Mutating a minibinder against dihydrodipicolinate reductase

The target is dihydrodipicolinate reductase from Aliiroseovarius, possibly a single domain of it.

Target sequence: MFHKLTGFFAATATLALMTGAAAAEDWSRIQTEEAFKGLAVGPVWHFSSGTQEAFEDGTLTGHVPGYGNFRGTWEWRDEMYCRKIDFYEVDKKGDDCLIIEAQGNEIRITRNLGKGKSYTARLQPKE

Starting binder sequence: MDKEKLKRLIRKFKEVDNSGSGVVVVEELMEIISQLFEVVKGDPEALKALQDPKKARAYMRKVLQ

This is the structural model for those sequences.
């Protein structure tokens, strides 16, 4: 057994104890395709009012209320999630590379090669 | 319902929707739509309209008239 409580308690207690401290930043940047796949490929990404899902084969789907469903492709390039999307119900397209950061069951994406705005999604595993 | 905030959000939606390069800013749309839902949450027909791509634009056009 070893100090046993260490991993569990440290993670939980750290969250509880460190939330009272100024400026503990615990988002971790995802730098490799393997790490991205292990974290974010499979689960549904729940943003404030829309969803996205990335698949192992380099495809993606999602939904934005008022725009409808979208589909597209992604690749890991330059330590970023680069994707092209098509809102085929309203004939609009998007193209961007995003920095991905992780914290618990959440990701934070930062648009425009990491120079744009950041958005957070909750990861919901599928059955 | 805060009609001025509603109109301001709809104008911002249209600006993002019609941005010059033809590039859609997906996450900004999701954020704007979330705020629109908060403004109209007491109006079930508005909520229903904003979820349907065809009805959402008609609703927004009516509001800005």
């Amino acid at each position: 057994m070893f100090h046993k409580l260490t991993g569990f308690f440290a993670a939980t207690a750290t969250l509880a104890l460190m939330t009272g401290a100024a400026a503990a930043e615990d988002w971790s940047r995802i730098q490799t395709e393997e790490a991205f796949k292990g974290l974010a490929v499979g689960p549904v990404w729940h943003f404030s009012s829309g969803t996205q899902e990335a698949f192992e084969d380099g495809t993606l789907t999602g939904h934005v209320p008022g725009y409808g469903n979208f589909r597209g492709t992604w690749e890991w390039r330059d330590e970023m999630y680069c994707r092209k999307i098509d809102f085929y119900e309203v004939d609009k397209k998007g193209d961007d590379c995003l920095i991905i950061e992780a914290q618990g069951n959440e990701i934070r994406i930062t648009r425009n090669l990491g120079k744009g705005k950041s958005y957070t999604a909750r990861l919901q595993p599928k059955e | 319902m805060d009609k001025e905030k509603l109109k301001r959000l709809i104008r911002k939606f249209k600006e993002v929707d019609n941005s010059g390069s033809g590039v859609v800013v997906v996450e900004e749309l999701m954020e704007i739509i979330s705020q629109l839902f908060e403004v109209v949450k007491g109006d079930p027909e508005a909520l229903k309209a904003l979820q349907d791509p065809k009805k959402a634009r008609a609703y927004m056009r009516k509001v800005l008239q």

Every structure and binding outcome here is computed, and none has been measured.

The first design carries L50H, in the binder's third helix, and ranks far below the start, with no reliable placement on the target. Leu50 makes a backbone hydrogen bond with the target's Gly66. Histidine has the same backbone groups, so that contact does not explain the loss, though the leucine may help hold the helix in position.

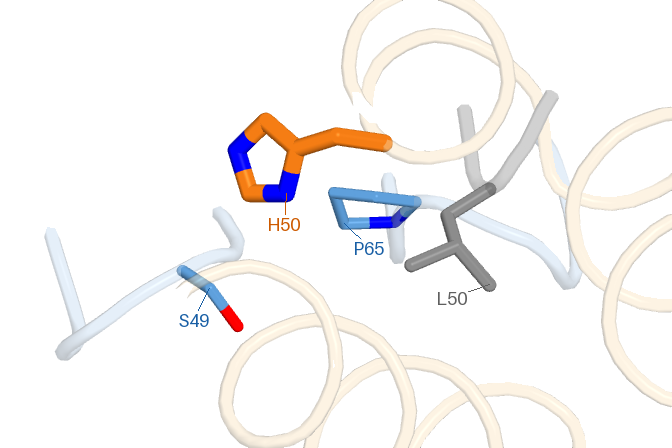
L50H is overlaid on the earlier pose near the target's Ser49 and Pro65, with the old side chain gray, the new one orange and target residues blue. Only one of the repeated predictions is pictured each time, with dashes for its possible hydrogen bonds; the text goes by what most predictions agree on, which may be fewer bonds.

F13V, in the first helix, is predicted to weaken binding greatly. Phe13 rests against the target's Tyr67, while the valine design has no dependable pose. A short, branched side chain probably cannot reach as far as the ring it replaces.

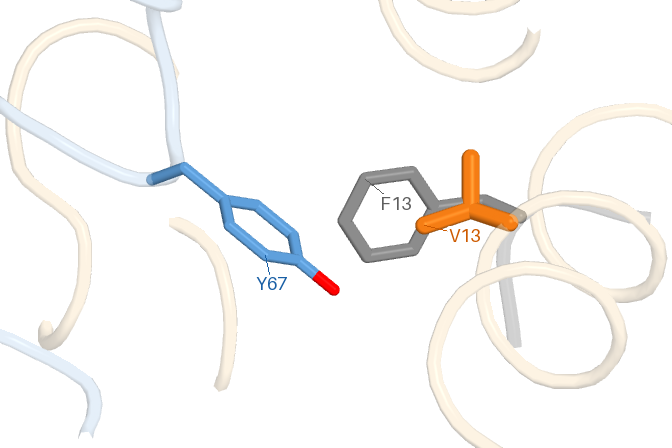
F13V is overlaid on the earlier pose beside the target's Tyr67.

With E27D, in the second helix, the design scores far below the start and its binding mode is uncertain. Glu27 forms salt bridges with the target's Arg83 and Arg111 and lies against Ile109 and Tyr119. Aspartate keeps the charge but is one carbon shorter, which suggests that reach matters here.

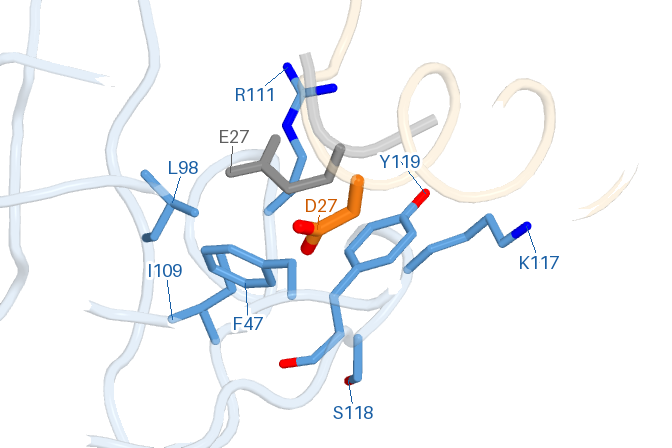
E27D is overlaid on the earlier pose near the target's Ile109, Arg111 and Tyr119.

S34K, further along that helix, ranks much lower and leaves the complex poorly defined. Ser34 sits against Ser48 in a target loop, where a long, charged lysine may not fit.

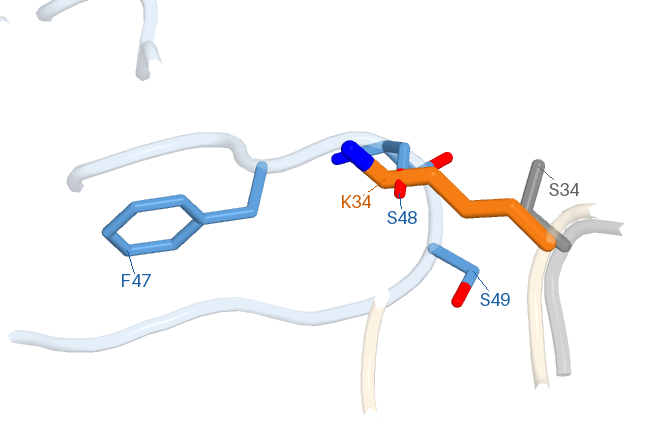
S34K is overlaid on the earlier pose by the target's Phe47, Ser48 and Ser49.

The next design, E28I, is predicted to weaken binding sharply, and no clear pose emerges. Glu28, also in the second helix, only grazes the target's Tyr119, too little contact to account for so large a drop.

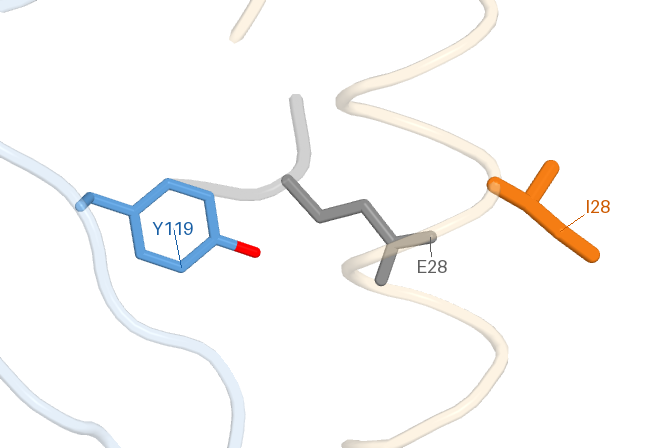
E28I is overlaid on the earlier pose next to the target's Tyr119.

R57E, in the fourth helix, scores far below the start, without a trustworthy pose. Arg57 hydrogen-bonds to the backbone of the target's Gly66. Arginine is a good donor for a backbone carbonyl, and a glutamate side chain is unlikely to take over that role.

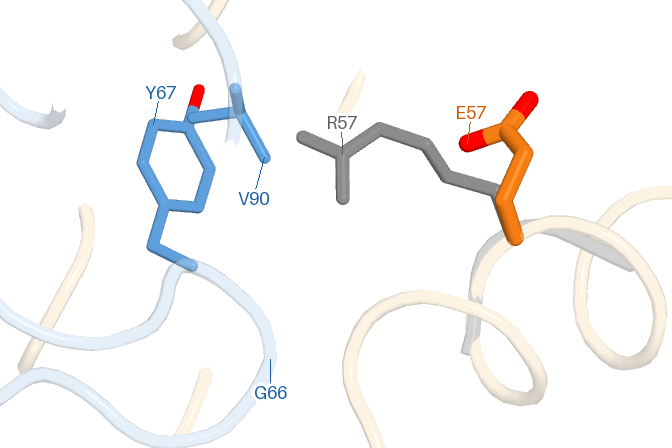
R57E is overlaid on the earlier pose near the target's Gly66, Tyr67 and Val90.

In the same helix, P53L ranks far lower and cannot be placed with confidence. Pro53 nestles against the target's Gly66 and Tyr67. Leucine is larger and frees the backbone, so it may spoil both the fit and the local shape.

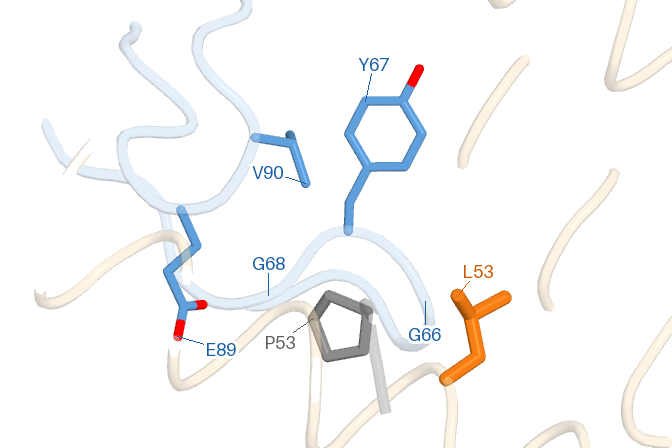
P53L is overlaid on the earlier pose by the target's Gly66, Tyr67 and Gly68.

F13N is predicted to weaken binding severely, with an unreliable pose. Polar asparagine does no better than nonpolar valine as a stand-in for Phe13. Both are smaller, which suggests that the target's Tyr67 needs a broad surface to lean on.

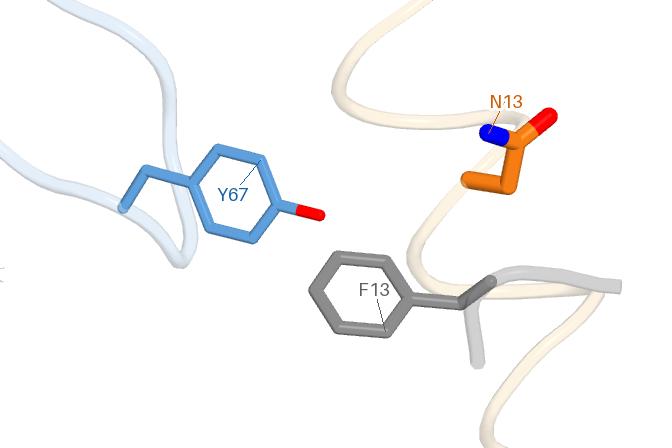
F13N is shown with the target's Tyr67.

S34A ranks higher than the start and becomes the best design so far. Ala34 touches the target's Ser48 just as the serine does, so no new contact explains the gain. Alanine favors helices and sheds a hydroxyl that is costly to bury. Taken with the lysine result, this points to a spot suited to a small side chain.

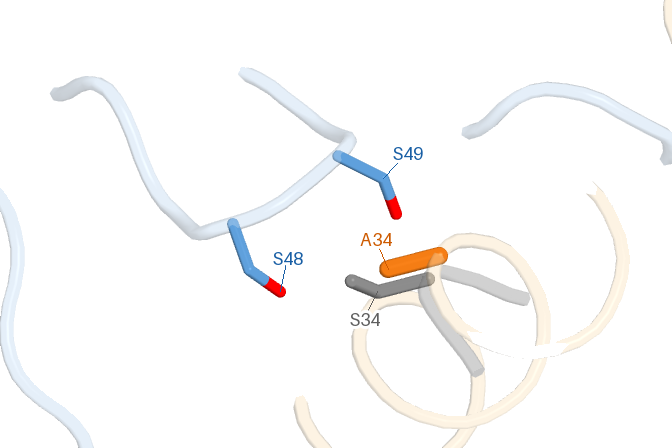
S34A is shown with the target's Ser48 and Ser49.

Added to the Ala34 design, V25N scores far below it, and the pose becomes doubtful. Val25, in the loop before the second helix, lies against the target's Arg111. Arginine offers a nonpolar stalk as well as a charge, and asparagine probably covers it less well.

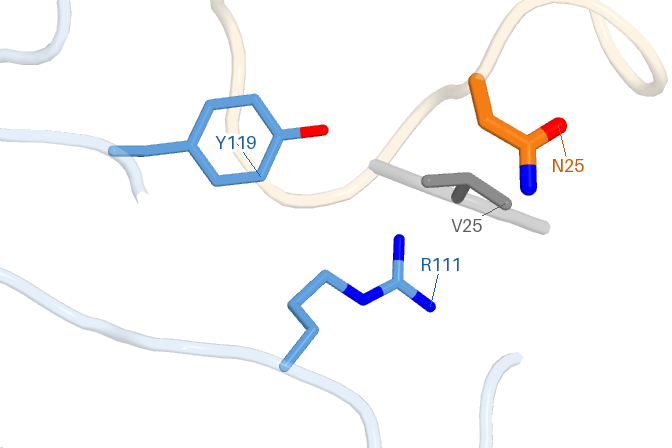
V25N is shown with the target's Arg111 and Tyr119.

G22T, in that loop, ranks far lower than the best design so far and yields no convincing complex. Gly22 merely brushes the target's Lys93 and Gly94, so its contacts say little. The loop may need a backbone shape that glycine allows and branched threonine resists.

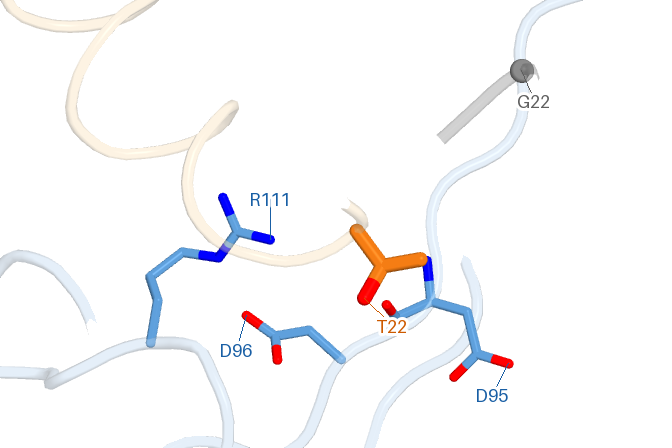
G22T is overlaid on the earlier pose near the target's Asp95, Asp96 and Arg111.

For E28K the prediction is much weaker binding, again without a settled pose. Glu28 makes only glancing contact with the target's Lys117 and Tyr119. Isoleucine and lysine both remove its negative charge, which may matter near the target's basic residues or within the binder itself.

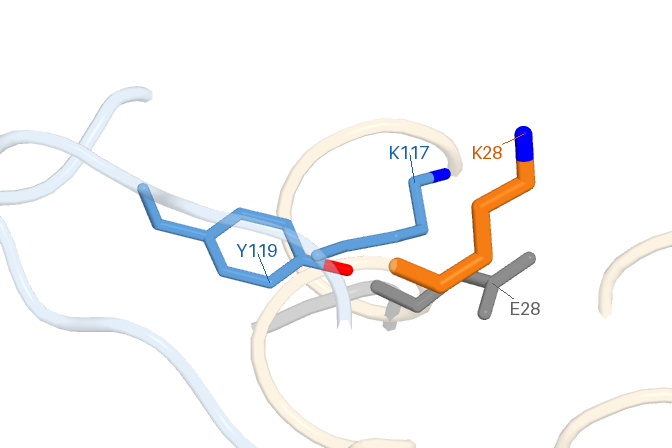
E28K is overlaid on the earlier pose beside the target's Lys117 and Tyr119.

E27H scores far below the best design so far, and its placement is uncertain. In the Ala34 design, Glu27 pairs with the target's Arg83 and Arg111 and touches Phe47, Ile109 and Tyr119. Histidine lacks the negative charge and aspartate lacks the length, so the site seems to need both.

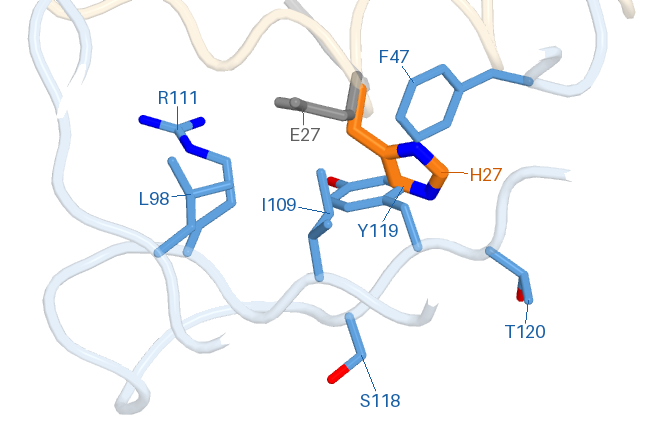
E27H is overlaid on the earlier pose among the target's Phe47, Ile109, Arg111 and Tyr119.

V23P, in the binder's loop, is predicted to strengthen binding greatly and joins S34A in the best design so far. Val23 hardly reaches the target's Lys93 and Asp95, whereas Pro23 settles against Gly94. Elsewhere, the binder's Gln51 gains a backbone hydrogen bond with the target's Gly66. The binder's Asp17 loses its salt bridge to Lys92, and its Arg57 loses contact with Val90. Proline restricts the backbone, so it may hold the loop in a shape that fits, outweighing those losses.

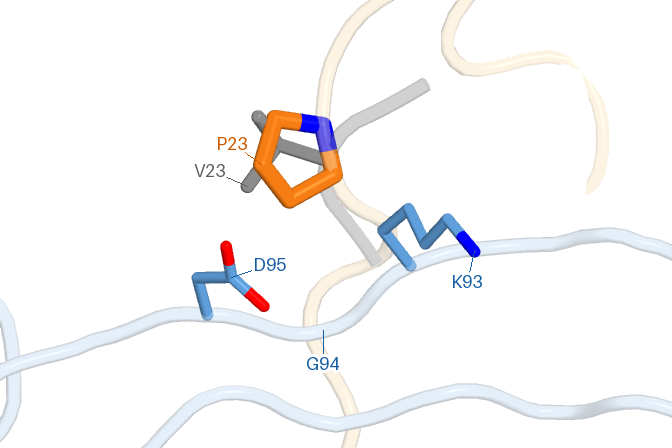
V23P is shown with the target's Lys93, Gly94 and Asp95.

V26P, at the start of the second helix, ranks higher than that double mutant and is carried forward. With Pro23 in place, Val26 touches the target's Phe87 and Gly94. Pro26 leaves Gly94, keeps Phe87 and adds Phe70, Arg83 and Ile85. The binder's Met30 also picks up the target's Thr51, and its Ala56 picks up Gly66. Proline is well tolerated in a helix's first turn, and its ring appears to suit this largely hydrophobic patch.

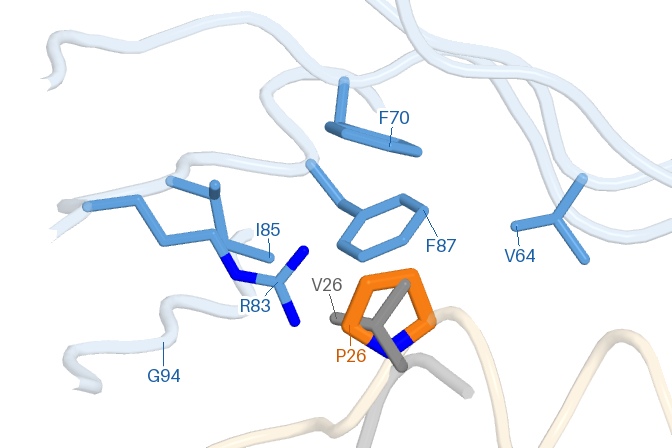
V26P is shown with the target's Phe70, Arg83, Ile85 and Phe87.

On the triple mutant, E27F is predicted to weaken binding substantially. Phe27 keeps the glutamate's contacts with the target's Phe47, Ile109 and Tyr119 and adds Leu98. However, the salt bridge to the target's Arg83 disappears, as does the contact between the binder's Pro26 and that arginine. Extra hydrophobic contact apparently cannot make up for the lost charge pair.

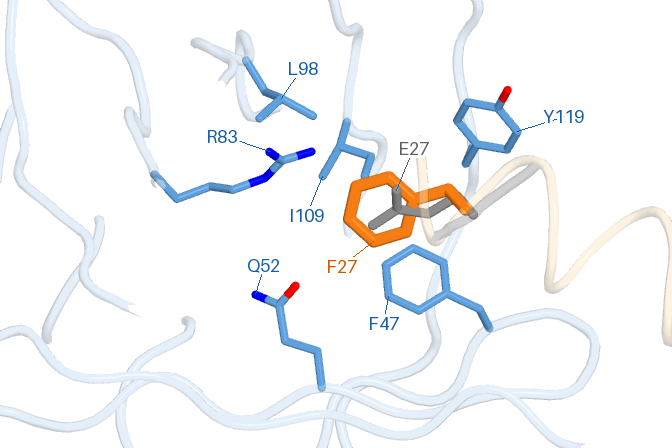
E27F is shown with the target's Phe47, Arg83, Leu98, Ile109 and Tyr119.

M30V, in the middle of the second helix, ranks far lower than the best design so far, with no credible pose. Met30 spreads across the target's Phe47, Gly50, Thr51, Val64 and Phe70 and has backbone hydrogen bonds with Ser48 and Ser49. Valine is probably too short to fill that space, and it is less at home in a helix.

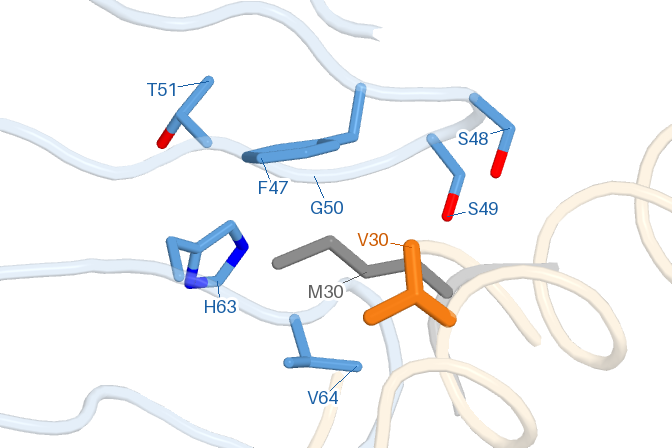
M30V is overlaid on the earlier pose near the target's Phe47, Gly50, Thr51 and Val64.

The best design overall combines S34A, V23P and V26P. It scores far above the start, and its interface is predicted with confidence.

Final binder sequence: MDKEKLKRLIRKFKEVDNSGSGPVVPEELMEIIAQLFEVVKGDPEALKALQDPKKARAYMRKVLQ

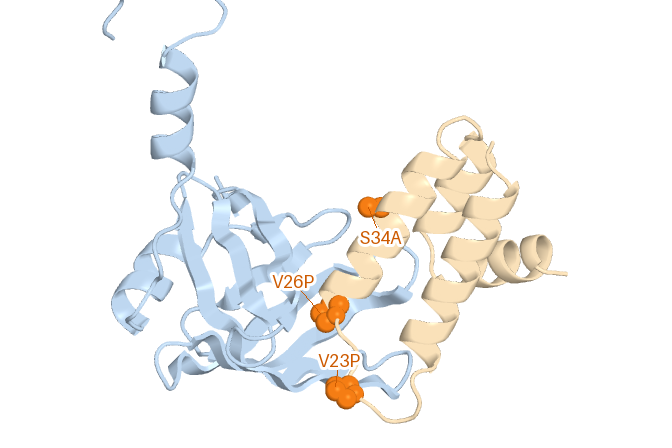
The final complex is shown with the target pale blue, the binder pale orange and the side chains that differ from the start as orange spheres.

Against this target, the predictions favor an interface centered on the binder's second helix. It needs a long, flexible hydrophobic residue like Met30 beside the target's Phe47, Val64 and Phe70, and glutamate at position 27 to pair with Arg83. Proline suits position 26, against the target's Ile85 and Phe87, and a small alanine suits position 34, against Ser48. In the preceding loop, the models prefer Gly22, Pro23 against the target's Gly94, and nonpolar Val25 against Arg111. Around the target's Gly66 and Tyr67, they favor an aromatic ring at binder position 13, compact Pro53, Leu50 and the hydrogen-bond donor Arg57.

The predictions argue against shrinking the binder's Phe13 or Met30, shortening or neutralizing Glu27, and placing longer side chains at positions 34 or 53. Gly22 and Glu28 are also best kept, since replacing them is predicted to be costly even though they make little contact with the target.